Interviewer: The target is the carboxypeptidase-like regulatory domain-containing protein from unclassified Bremerella.
Target sequence: MIRFTLLLTFALCVGCSNSMPSNVADVSGMVTVDGKPAPGAMVSFSPTGEGRTSFGLTDDTGHYRLVYTNEVPGALIGDHDVSINNTPPPGKPKPSVLVPAKFTQTGKLSAKVVPGEVNEINFALKSK
Starting antibody, VH and VL: VH: QVQLVQSGAEVKKPGASVKVSCKASGYDIDNSDYHWVRQAPGQGLEWMGEIISVLGFRNYNEKFKSRVTMTRDTSTSTVYMELSSLRSEDTAVYYCARSEDTPGLDLWGQGTTVTVSS VL: DIQMTQSPSSLSASVGDRVTITCRASQGVYYKIAWYQQKPGKAPKLLIYSADNLETGVPSRFSGSGSGTDFTFTISSLQPEDIATYYCQQSYMYPYTFGQGTKLEIK

Folding the sequences together gives this model.
Amino acid sequence: MIRFTLLLTFALCVGCSNSMPSNVADVSGMVTVDGKPAPGAMVSFSPTGEGRTSFGLTDDTGHYRLVYTNEVPGALIGDHDVSINNTPPPGKPKPSVLVPAKFTQTGKLSAKVVPGEVNEINFALKSK
Amino acid sequence: QVQLVQSGAEVKKPGASVKVSCKASGYDIDNSDYHWVRQAPGQGLEWMGEIISVLGFRNYNEKFKSRVTMTRDTSTSTVYMELSSLRSEDTAVYYCARSEDTPGLDLWGQGTTVTVSS
Amino acid sequence: DIQMTQSPSSLSASVGDRVTITCRASQGVYYKIAWYQQKPGKAPKLLIYSADNLETGVPSRFSGSGSGTDFTFTISSLQPEDIATYYCQQSYMYPYTFGQGTKLEIK
């Protein structure tokens, strides 16, 4: 609904050249640890092929949205290795719920980004 | 010209800190990631960490994490690396380098020699 | 940490020779390998990224191949200006790591 309204606004500005690259799609989701939201976590989607890593920072509800560049949200379409780290940007508070160390490295988590309206990709992590 | 220009050579005593600057010119730094790589005399290359273009993230090599700080000043197109509690083993050439759409380091600064001696 | 082991550590070859350098990762890194050339007193220069992609402006005599754990860097016909130390680097897992380097000399 909100995107439909924004799309109508952008349609009136058809001459605007700042469209999302065709090989990038929106990604959002939740990170929980033992059922609790994990705020202040850095989510990294690294393509298994070529291309730029996308990053997201989880908010107080554990929700993240990936950014590809400062101007472009989302991640490259395709398969990704995922890591989730406890090191928020400078000036952000320490997280109250920490992601277990095993998920801070690539090779444990993966995700597939597909073209379309939304990629909602959740990570329900277990401390054990 | 697209280039990274680093600050000049430094001579430091053990226990001091050094802050090396790396100024980008000829391109927009907003979407580049910046890495710091050092090379001790006669040795190979050692990755120290990076500052990521988006969301203010940094990734440090655990070896340096307690002593290194990497910062970005977009208003001056400059990135910095500060290494504290210097030891003689920190004597090296320090390089800044960038990556963009691929993780390859496609542009390097000229290097900054840091000498730590008593 | 992923250890990158290059072979050989040094070699001598004649102008026109085919030169091959290998790089082995201690665990799989997909195609996330780059190759760098470093001449004495100079910064490293990117030659190959993503295992087999030639960086813009790099001569076609340079090539790379491999995936997973085993990677090869090749100079098809050695030139005098190729005297340098060559490094592989993985970018799959933090910390990023370089091989120990291969020093290439001309006979």
Structures and binding outcomes alike are computed predictions; nothing here comes from a laboratory measurement.

Interviewer: The first candidate carries F57W in VH, numbering straight along the chain. Phe57 packs on the target's Met42, Phe55, Gly56, Leu57, Pro88 and Pro89. Is this predicted to improve on the current lead, which for now is the starting design?

Designer: No, the prediction is a step backward, so the starting design stays in the lead. Trp57 keeps the target's Met42 and Pro89 and picks up Thr87, but loses the other four. The bulkier ring probably suits this surface less well here.

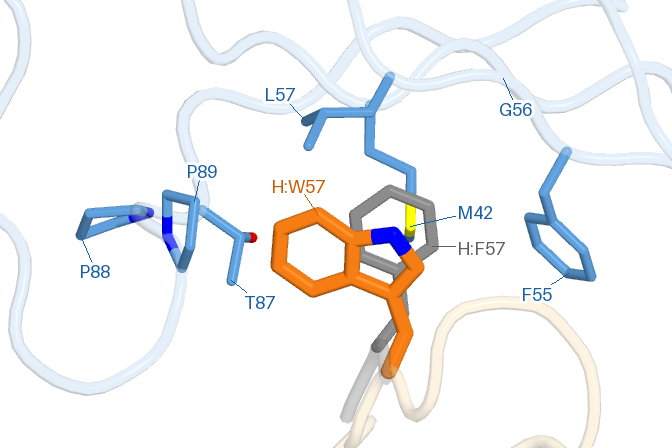
VH F57W beside the target's Met42, Phe55, Leu57 and Pro89, with the old side chain gray, the new one orange and the target's residues blue. Throughout, dashed lines are the polar contacts of just the one model drawn; the description keeps to bonds found in a majority of the models.

Interviewer: I'm worried that V54Q in VH might wreck binding. Val54 packs on the target's Phe55, Val67, Thr69 and Asn70. Should I be?

Designer: Yes, binding is predicted to worsen by a wide margin, and the lead is unchanged. Gln54 has no placement that can be trusted, so its contacts can't be read. A likely reason is that a polar side chain is poorly matched to Phe55 and Val67.

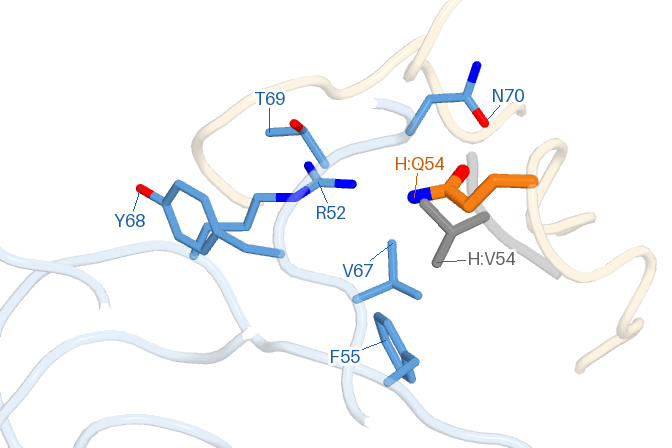
VH V54Q near the target's Phe55, Val67, Thr69 and Asn70.

Interviewer: I need a binder at least as good as the current lead. The mutation is N31T in VH. Asn31 packs on the target's Thr69, and its side chain hydrogen-bonds to Glu71 and to the backbone of Asn70. Its own backbone also bonds to Arg52. Does the candidate clear the bar?

Designer: No, it is predicted to fall short, and the lead stands. Thr31 keeps no lasting contact with the target. Threonine lacks asparagine's amide group, which may be what this spot needs.

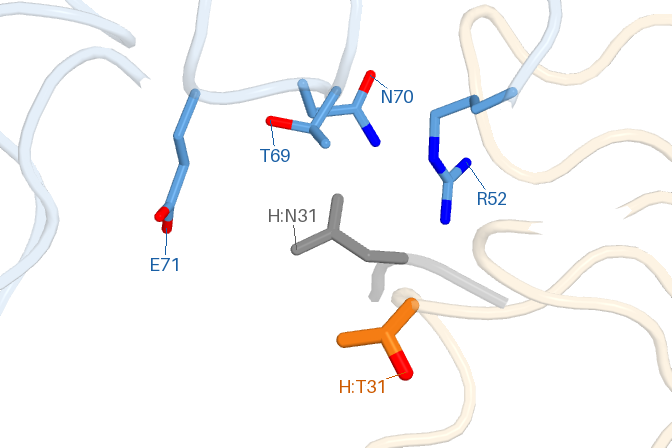
VH N31T near the target's Arg52, Thr69, Asn70 and Glu71.

Interviewer: This candidate pairs L55M in VH with Y30D in VL. Leu55 packs on the target's Phe55, Gly56 and Val67, and VL Tyr30 on Thr48. Is the pair a predicted upgrade?

Designer: No, it's a sideways move by prediction, so the lead is kept. Met55 holds only the target's Gly56, and VL Asp30 sits near Asp81, a like charge. VH Asn31 gains a hydrogen bond to Asn70, while the one from Ser53's backbone disappears. The contacts look poorer than the outcome and don't explain it.

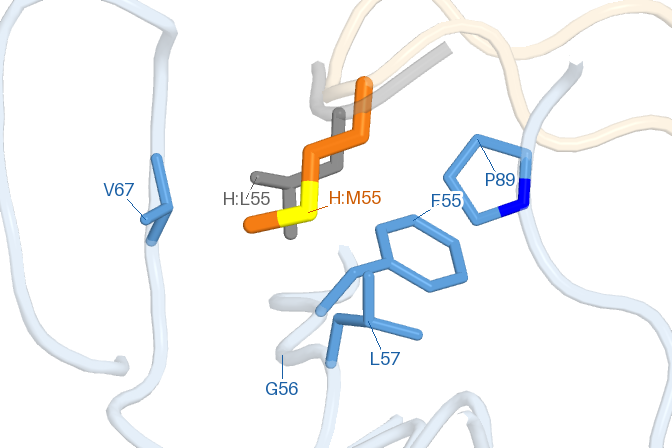
VH L55M near the target's Phe55, Gly56, Leu57 and Val67.

Interviewer: Now E100R and D101K, both in VH. Glu100 makes a backbone hydrogen bond to the target's Arg52. Asp101 forms a salt bridge with Arg52 as well as a backbone-to-backbone hydrogen bond. A colleague thinks this candidate binds more poorly than the current lead. Is that the prediction?

Designer: Yes, your colleague's view matches the prediction, and the lead holds. Both backbone bonds survive, but the salt bridge is gone. Placing two positive side chains near a positive arginine is the likely problem, though the pair can't be separated.

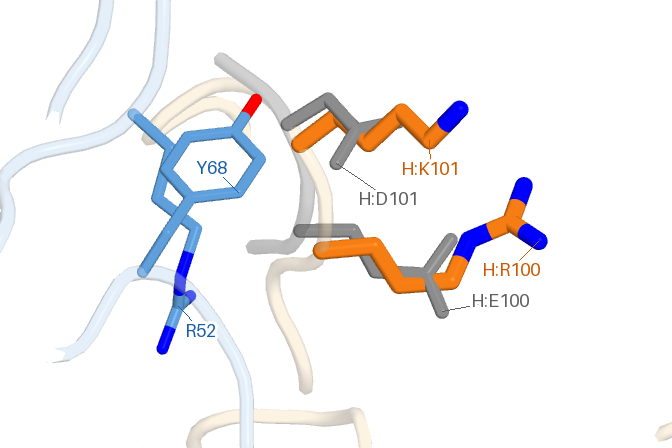
VH E100R and D101K near the target's Arg52 and Tyr68.

Interviewer: The next pair is N31S and E100D in VH. Asn31 has the contacts with Arg52, Thr69, Asn70 and Glu71 already described, and Glu100 its backbone bond to Arg52. Would you expect an improvement on the current lead?

Designer: No, a step backward is predicted, and the lead remains. Ser31 only grazes the target's Arg52, while Asp100 keeps the backbone bond. Serine is probably too short to replace asparagine's contacts, but the effect of E100D isn't isolated.

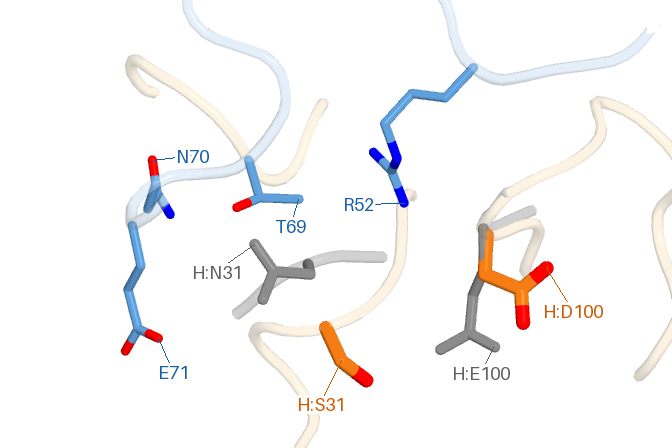
VH N31S and E100D near the target's Arg52, Thr69, Asn70 and Glu71.

Interviewer: L55V in VH comes with Y30L in VL. Leu55 packs on the target's Phe55, Gly56 and Val67, and VL Tyr30 on Thr48. Might this pair harm binding?

Designer: Yes, weaker binding is predicted, so the lead doesn't change. Val55 packs on the target's Met42, Phe55 and Leu57 but leaves Gly56 and Val67. VL Leu30 still covers Thr48. Nearby, three hydrogen bonds to Asn70 and Glu71 are lost. Valine's smaller size may contribute, though either mutation could matter.

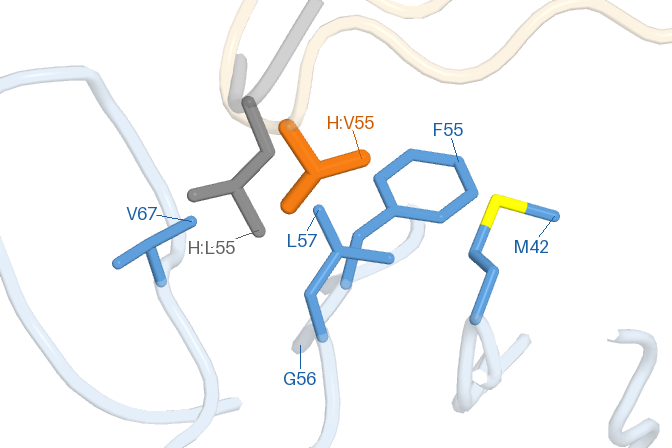
VH L55V near the target's Met42, Phe55, Gly56, Leu57 and Val67.

Interviewer: G56N in VH starts from a residue that makes only slight contact with the target's Pro89 and Pro90. Does the candidate at least equal the current lead?

Designer: Yes, it is predicted to match it, without surpassing it, so the lead is retained. Asn56 touches the same two prolines just as lightly. The position seems to sit at the edge of the interface, where added polarity changes little.

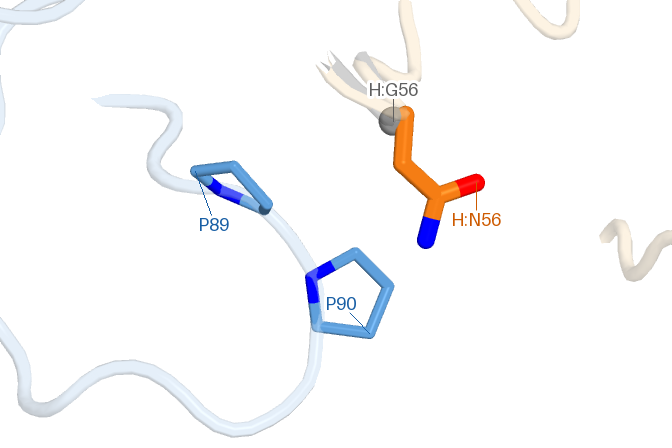
VH G56N near the target's Pro89 and Pro90.

Interviewer: V54H in VH is combined with Y30F in VL. Val54 packs on the target's Phe55, Val67, Thr69 and Asn70, and VL Tyr30 on Thr48. Is this an upgrade?

Designer: No, the prediction is a severe downgrade, and the lead stays put. Neither new side chain has a reliable placement. Histidine's polarity is a plausible fault beside Phe55 and Val67, but the pair leaves the share of Y30F unknown.

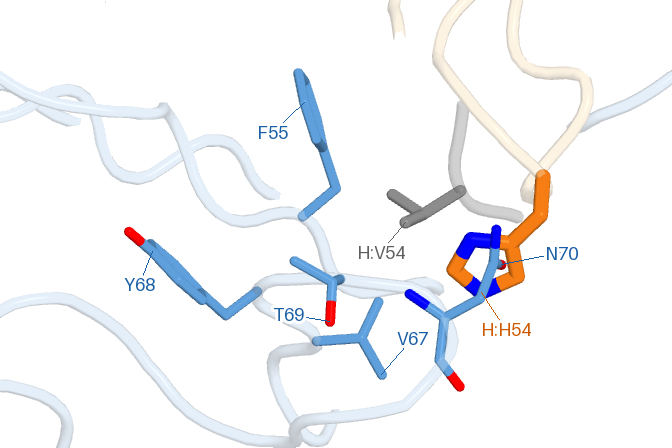
VH V54H, laid onto the earlier design's pose, near the target's Phe55, Val67, Thr69 and Asn70.

Interviewer: Here F57W joins E100N, both in VH. Phe57 packs on the target's Met42, Phe55, Gly56, Leu57, Pro88 and Pro89, and Glu100's backbone bonds to Arg52. My colleague expects poorer binding than the current lead. Do the predictions agree?

Designer: They do, and the predicted loss is large, so the lead is untouched. Trp57 keeps only the target's Met42 and Phe55, while Asn100 retains its backbone bond. Tryptophan's bulk may again fit poorly, but the contacts don't show what E100N adds.

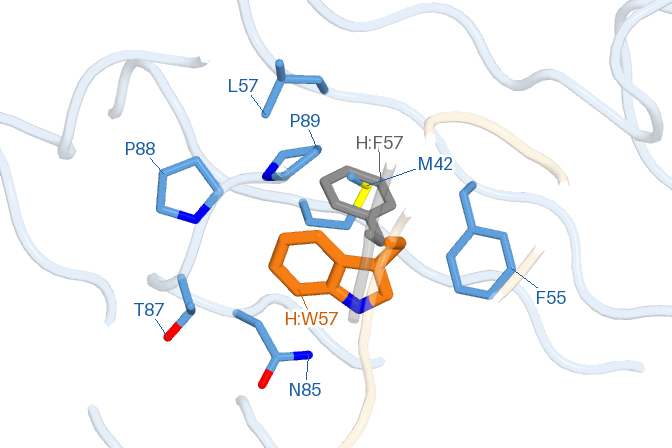
VH F57W near the target's Met42, Phe55, Leu57, Thr87 and Pro89.

Interviewer: Y92R is a single mutation in VL. Tyr92 packs on the target's Asp81 and Thr106, and its backbone hydrogen-bonds to Thr106. Is the candidate predicted to be an improvement?

Designer: Yes, an improvement is predicted, and Y92R becomes part of the new lead. Arg92 forms a salt bridge with the target's Asp81. VL Tyr30 also gains a hydrogen bond to Asp81, and VL Lys32 one to Ser46. The opposite charges at Arg92 and Asp81 are the likely reason.

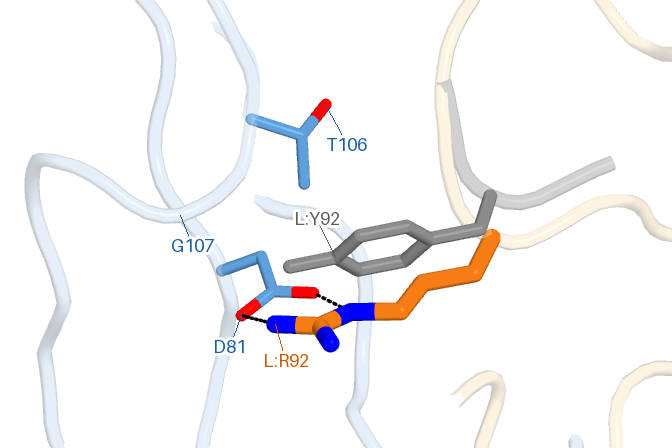
VL Y92R near the target's Asp81, Thr106 and Gly107.

Interviewer: On that new lead, VH takes F57W and P103H. Phe57 packs on the target's Met42, Phe55, Gly56, Leu57 and Pro89; Pro103 has no lasting contact. Should I worry about binding?

Designer: Yes, it is predicted to worsen, and the lead with Y92R stays. The antibody shifts on the target, Trp57 keeps only Met42, and His103 still touches nothing steadily. Tryptophan's size may be to blame, but P103H can't be ruled out.

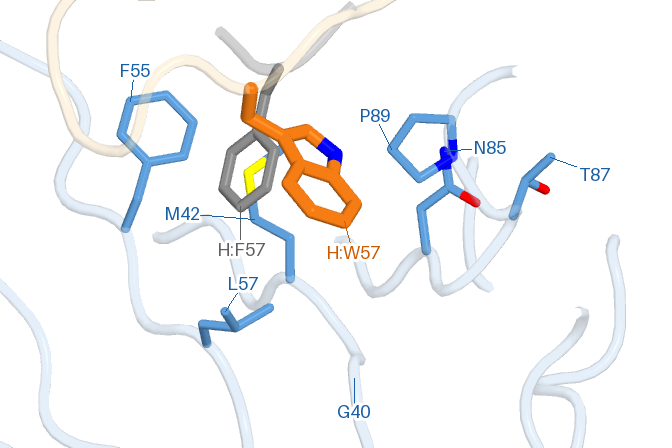
VH F57W near the target's Met42, Phe55, Leu57, Thr87 and Pro89.

Interviewer: S53A and P103H are both in VH. Ser53's backbone hydrogen-bonds to the target's Asn70, and Pro103 makes no steady contact. Does this candidate meet the standard of the current lead?

Designer: No, it is predicted to fall short, so the lead is unaltered. Ala53 merely brushes Asn70, and His103 remains without a steady contact. VH Asp30 and Asn31 also lose contacts with the target. The bond lost at 53 came from the backbone, so the side-chain change doesn't readily explain the result.

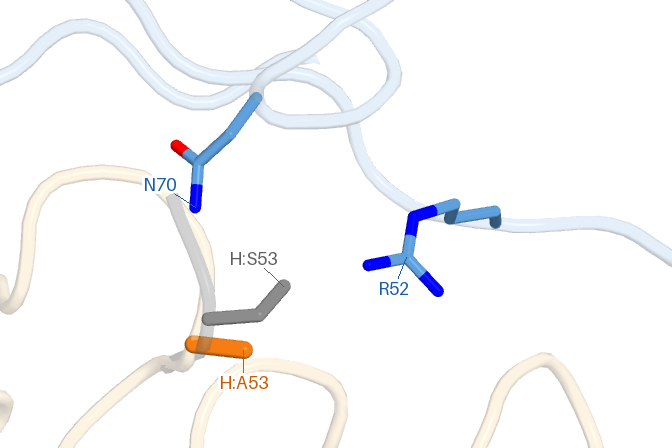
VH S53A near the target's Arg52 and Asn70.

Interviewer: The next VH pair is I52T and L55Y. Ile52 packs on the target's Phe55. In this lead, Leu55 makes only light contact with Leu57, Asn70 and Pro89. Is the pair an upgrade?

Designer: Yes, it's a predicted upgrade, and both mutations join Y92R in the new lead. Thr52 still packs on the target's Phe55. Tyr55 now packs on Met42, Phe55, Gly56, Leu57 and Val67. The larger aromatic side chain probably covers this patch better, though the pair doesn't isolate it.

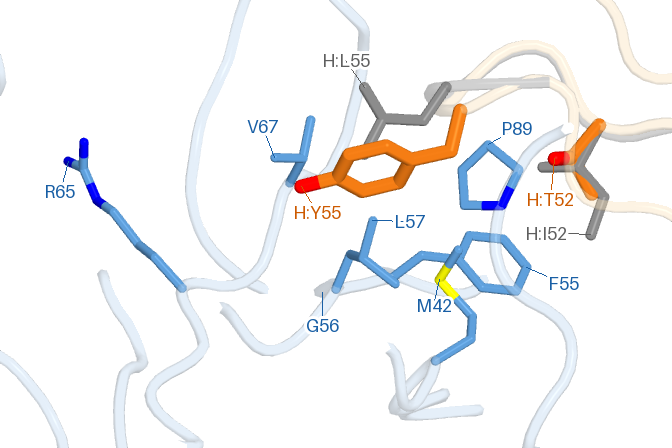
VH I52T and L55Y near the target's Met42, Phe55, Gly56, Leu57 and Val67.

Interviewer: K32R in VL replaces a lysine that packs on the target's Thr48 and whose side chain hydrogen-bonds to the backbone of Pro47. Is my colleague right to expect poorer binding than the current lead?

Designer: Yes, poorer binding is predicted, and the lead stands. Arg32 bonds to the backbones of the target's Pro47 and Gly49, but no longer packs on Thr48. Charge is conserved, so arginine's different size and shape may matter; the contacts alone don't settle it.

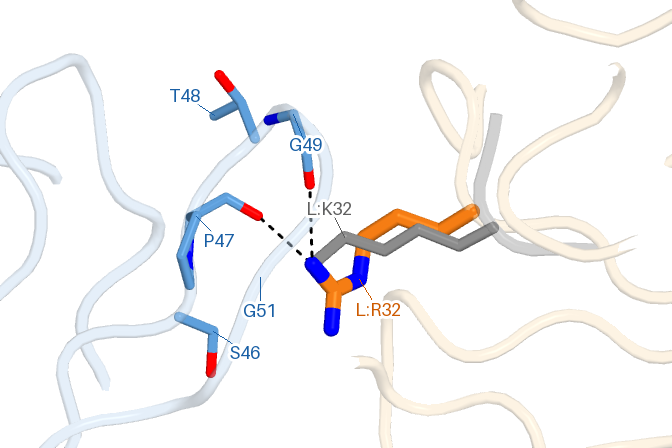
VL K32R near the target's Ser46, Pro47, Thr48 and Gly49.

Interviewer: F57W and E100N return together in VH, now on the updated lead. Phe57 packs on the target's Met42, Phe55, Asn85 and Thr87, and Glu100's backbone bonds to Arg52. Is an improvement predicted this time?

Designer: No, the two are predicted to be roughly equal, so the lead is kept. Trp57 packs on the same four target residues, and Asn100 keeps the backbone bond. Both side chains at 57 are large and aromatic, and here the swap appears to be accommodated.

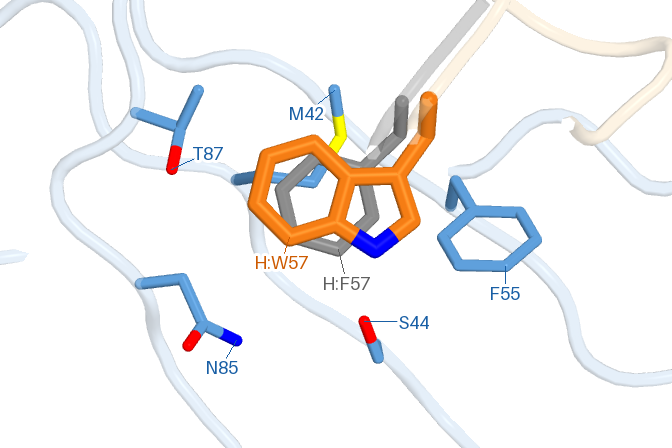
VH F57W near the target's Met42, Phe55, Asn85 and Thr87.

Interviewer: D101S in VH comes with S50K in VL. Asp101 has its salt bridge and backbone bond to the target's Arg52, and VL Ser50 packs on Glu50. Might this wreck binding?

Designer: It is predicted to weaken it, so the lead doesn't move. Ser101 barely reaches the target's Gly51 and Arg52, while VL Lys50 still packs on Glu50. Losing the negative charge opposite Arg52 is a likely cause, though the pair isn't separated.

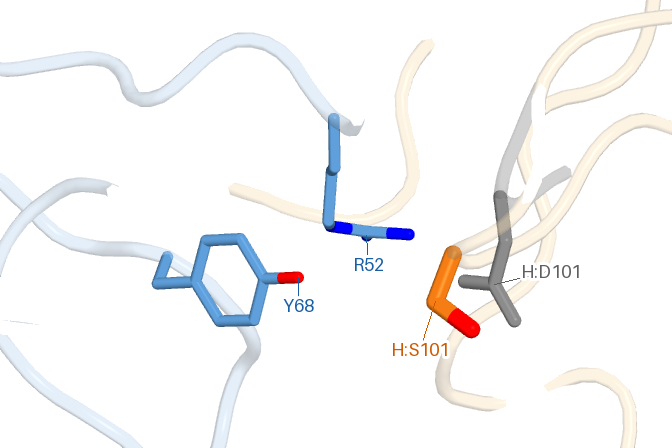
VH D101S near the target's Arg52 and Tyr68.

Interviewer: Which design finishes as the overall best?

Designer: The one carrying I52T and L55Y in VH and Y92R in VL. It is predicted to be far better than the starting design.
Final design, VH and VL: VH: QVQLVQSGAEVKKPGASVKVSCKASGYDIDNSDYHWVRQAPGQGLEWMGEITSVYGFRNYNEKFKSRVTMTRDTSTSTVYMELSSLRSEDTAVYYCARSEDTPGLDLWGQGTTVTVSS VL: DIQMTQSPSSLSASVGDRVTITCRASQGVYYKIAWYQQKPGKAPKLLIYSADNLETGVPSRFSGSGSGTDFTFTISSLQPEDIATYYCQQSRMYPYTFGQGTKLEIK

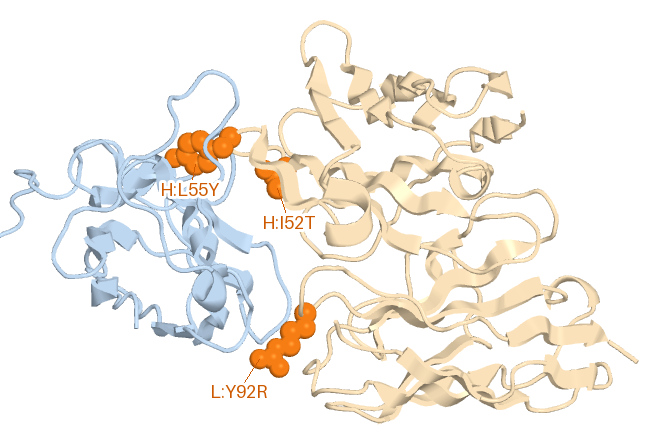
The whole final complex, with the target pale blue, the binder pale orange and the side chains that differ from the start as orange spheres.

Interviewer: What does this target want from a binder?

Designer: The predictions favor a greasy VH loop over the target's Met42, Phe55 and Val67. Position 54 wants a compact, nonpolar side chain such as valine; avoid glutamine, and probably histidine. Position 55 seems to favor tyrosine's broad aromatic surface, while valine looks too small, though every test there was paired. Phenylalanine is the safer choice at 57, since tryptophan is tolerated only in the final setting.

Around that patch, polarity and charge matter. Keep VH Asn31 for the target's Thr69, Asn70 and Glu71; threonine fails alone, and serine in a pair. Keep a negative side chain at VH 101 opposite Arg52, with the caution that both replacements had partners. In VL, arginine at 92 suits the target's Asp81, and lysine at 32 is favored over arginine.

VH 56 tolerates asparagine. The separate effects of changes at VH 52, 53, 100 and 103, and at VL 30 and 50, remain unresolved.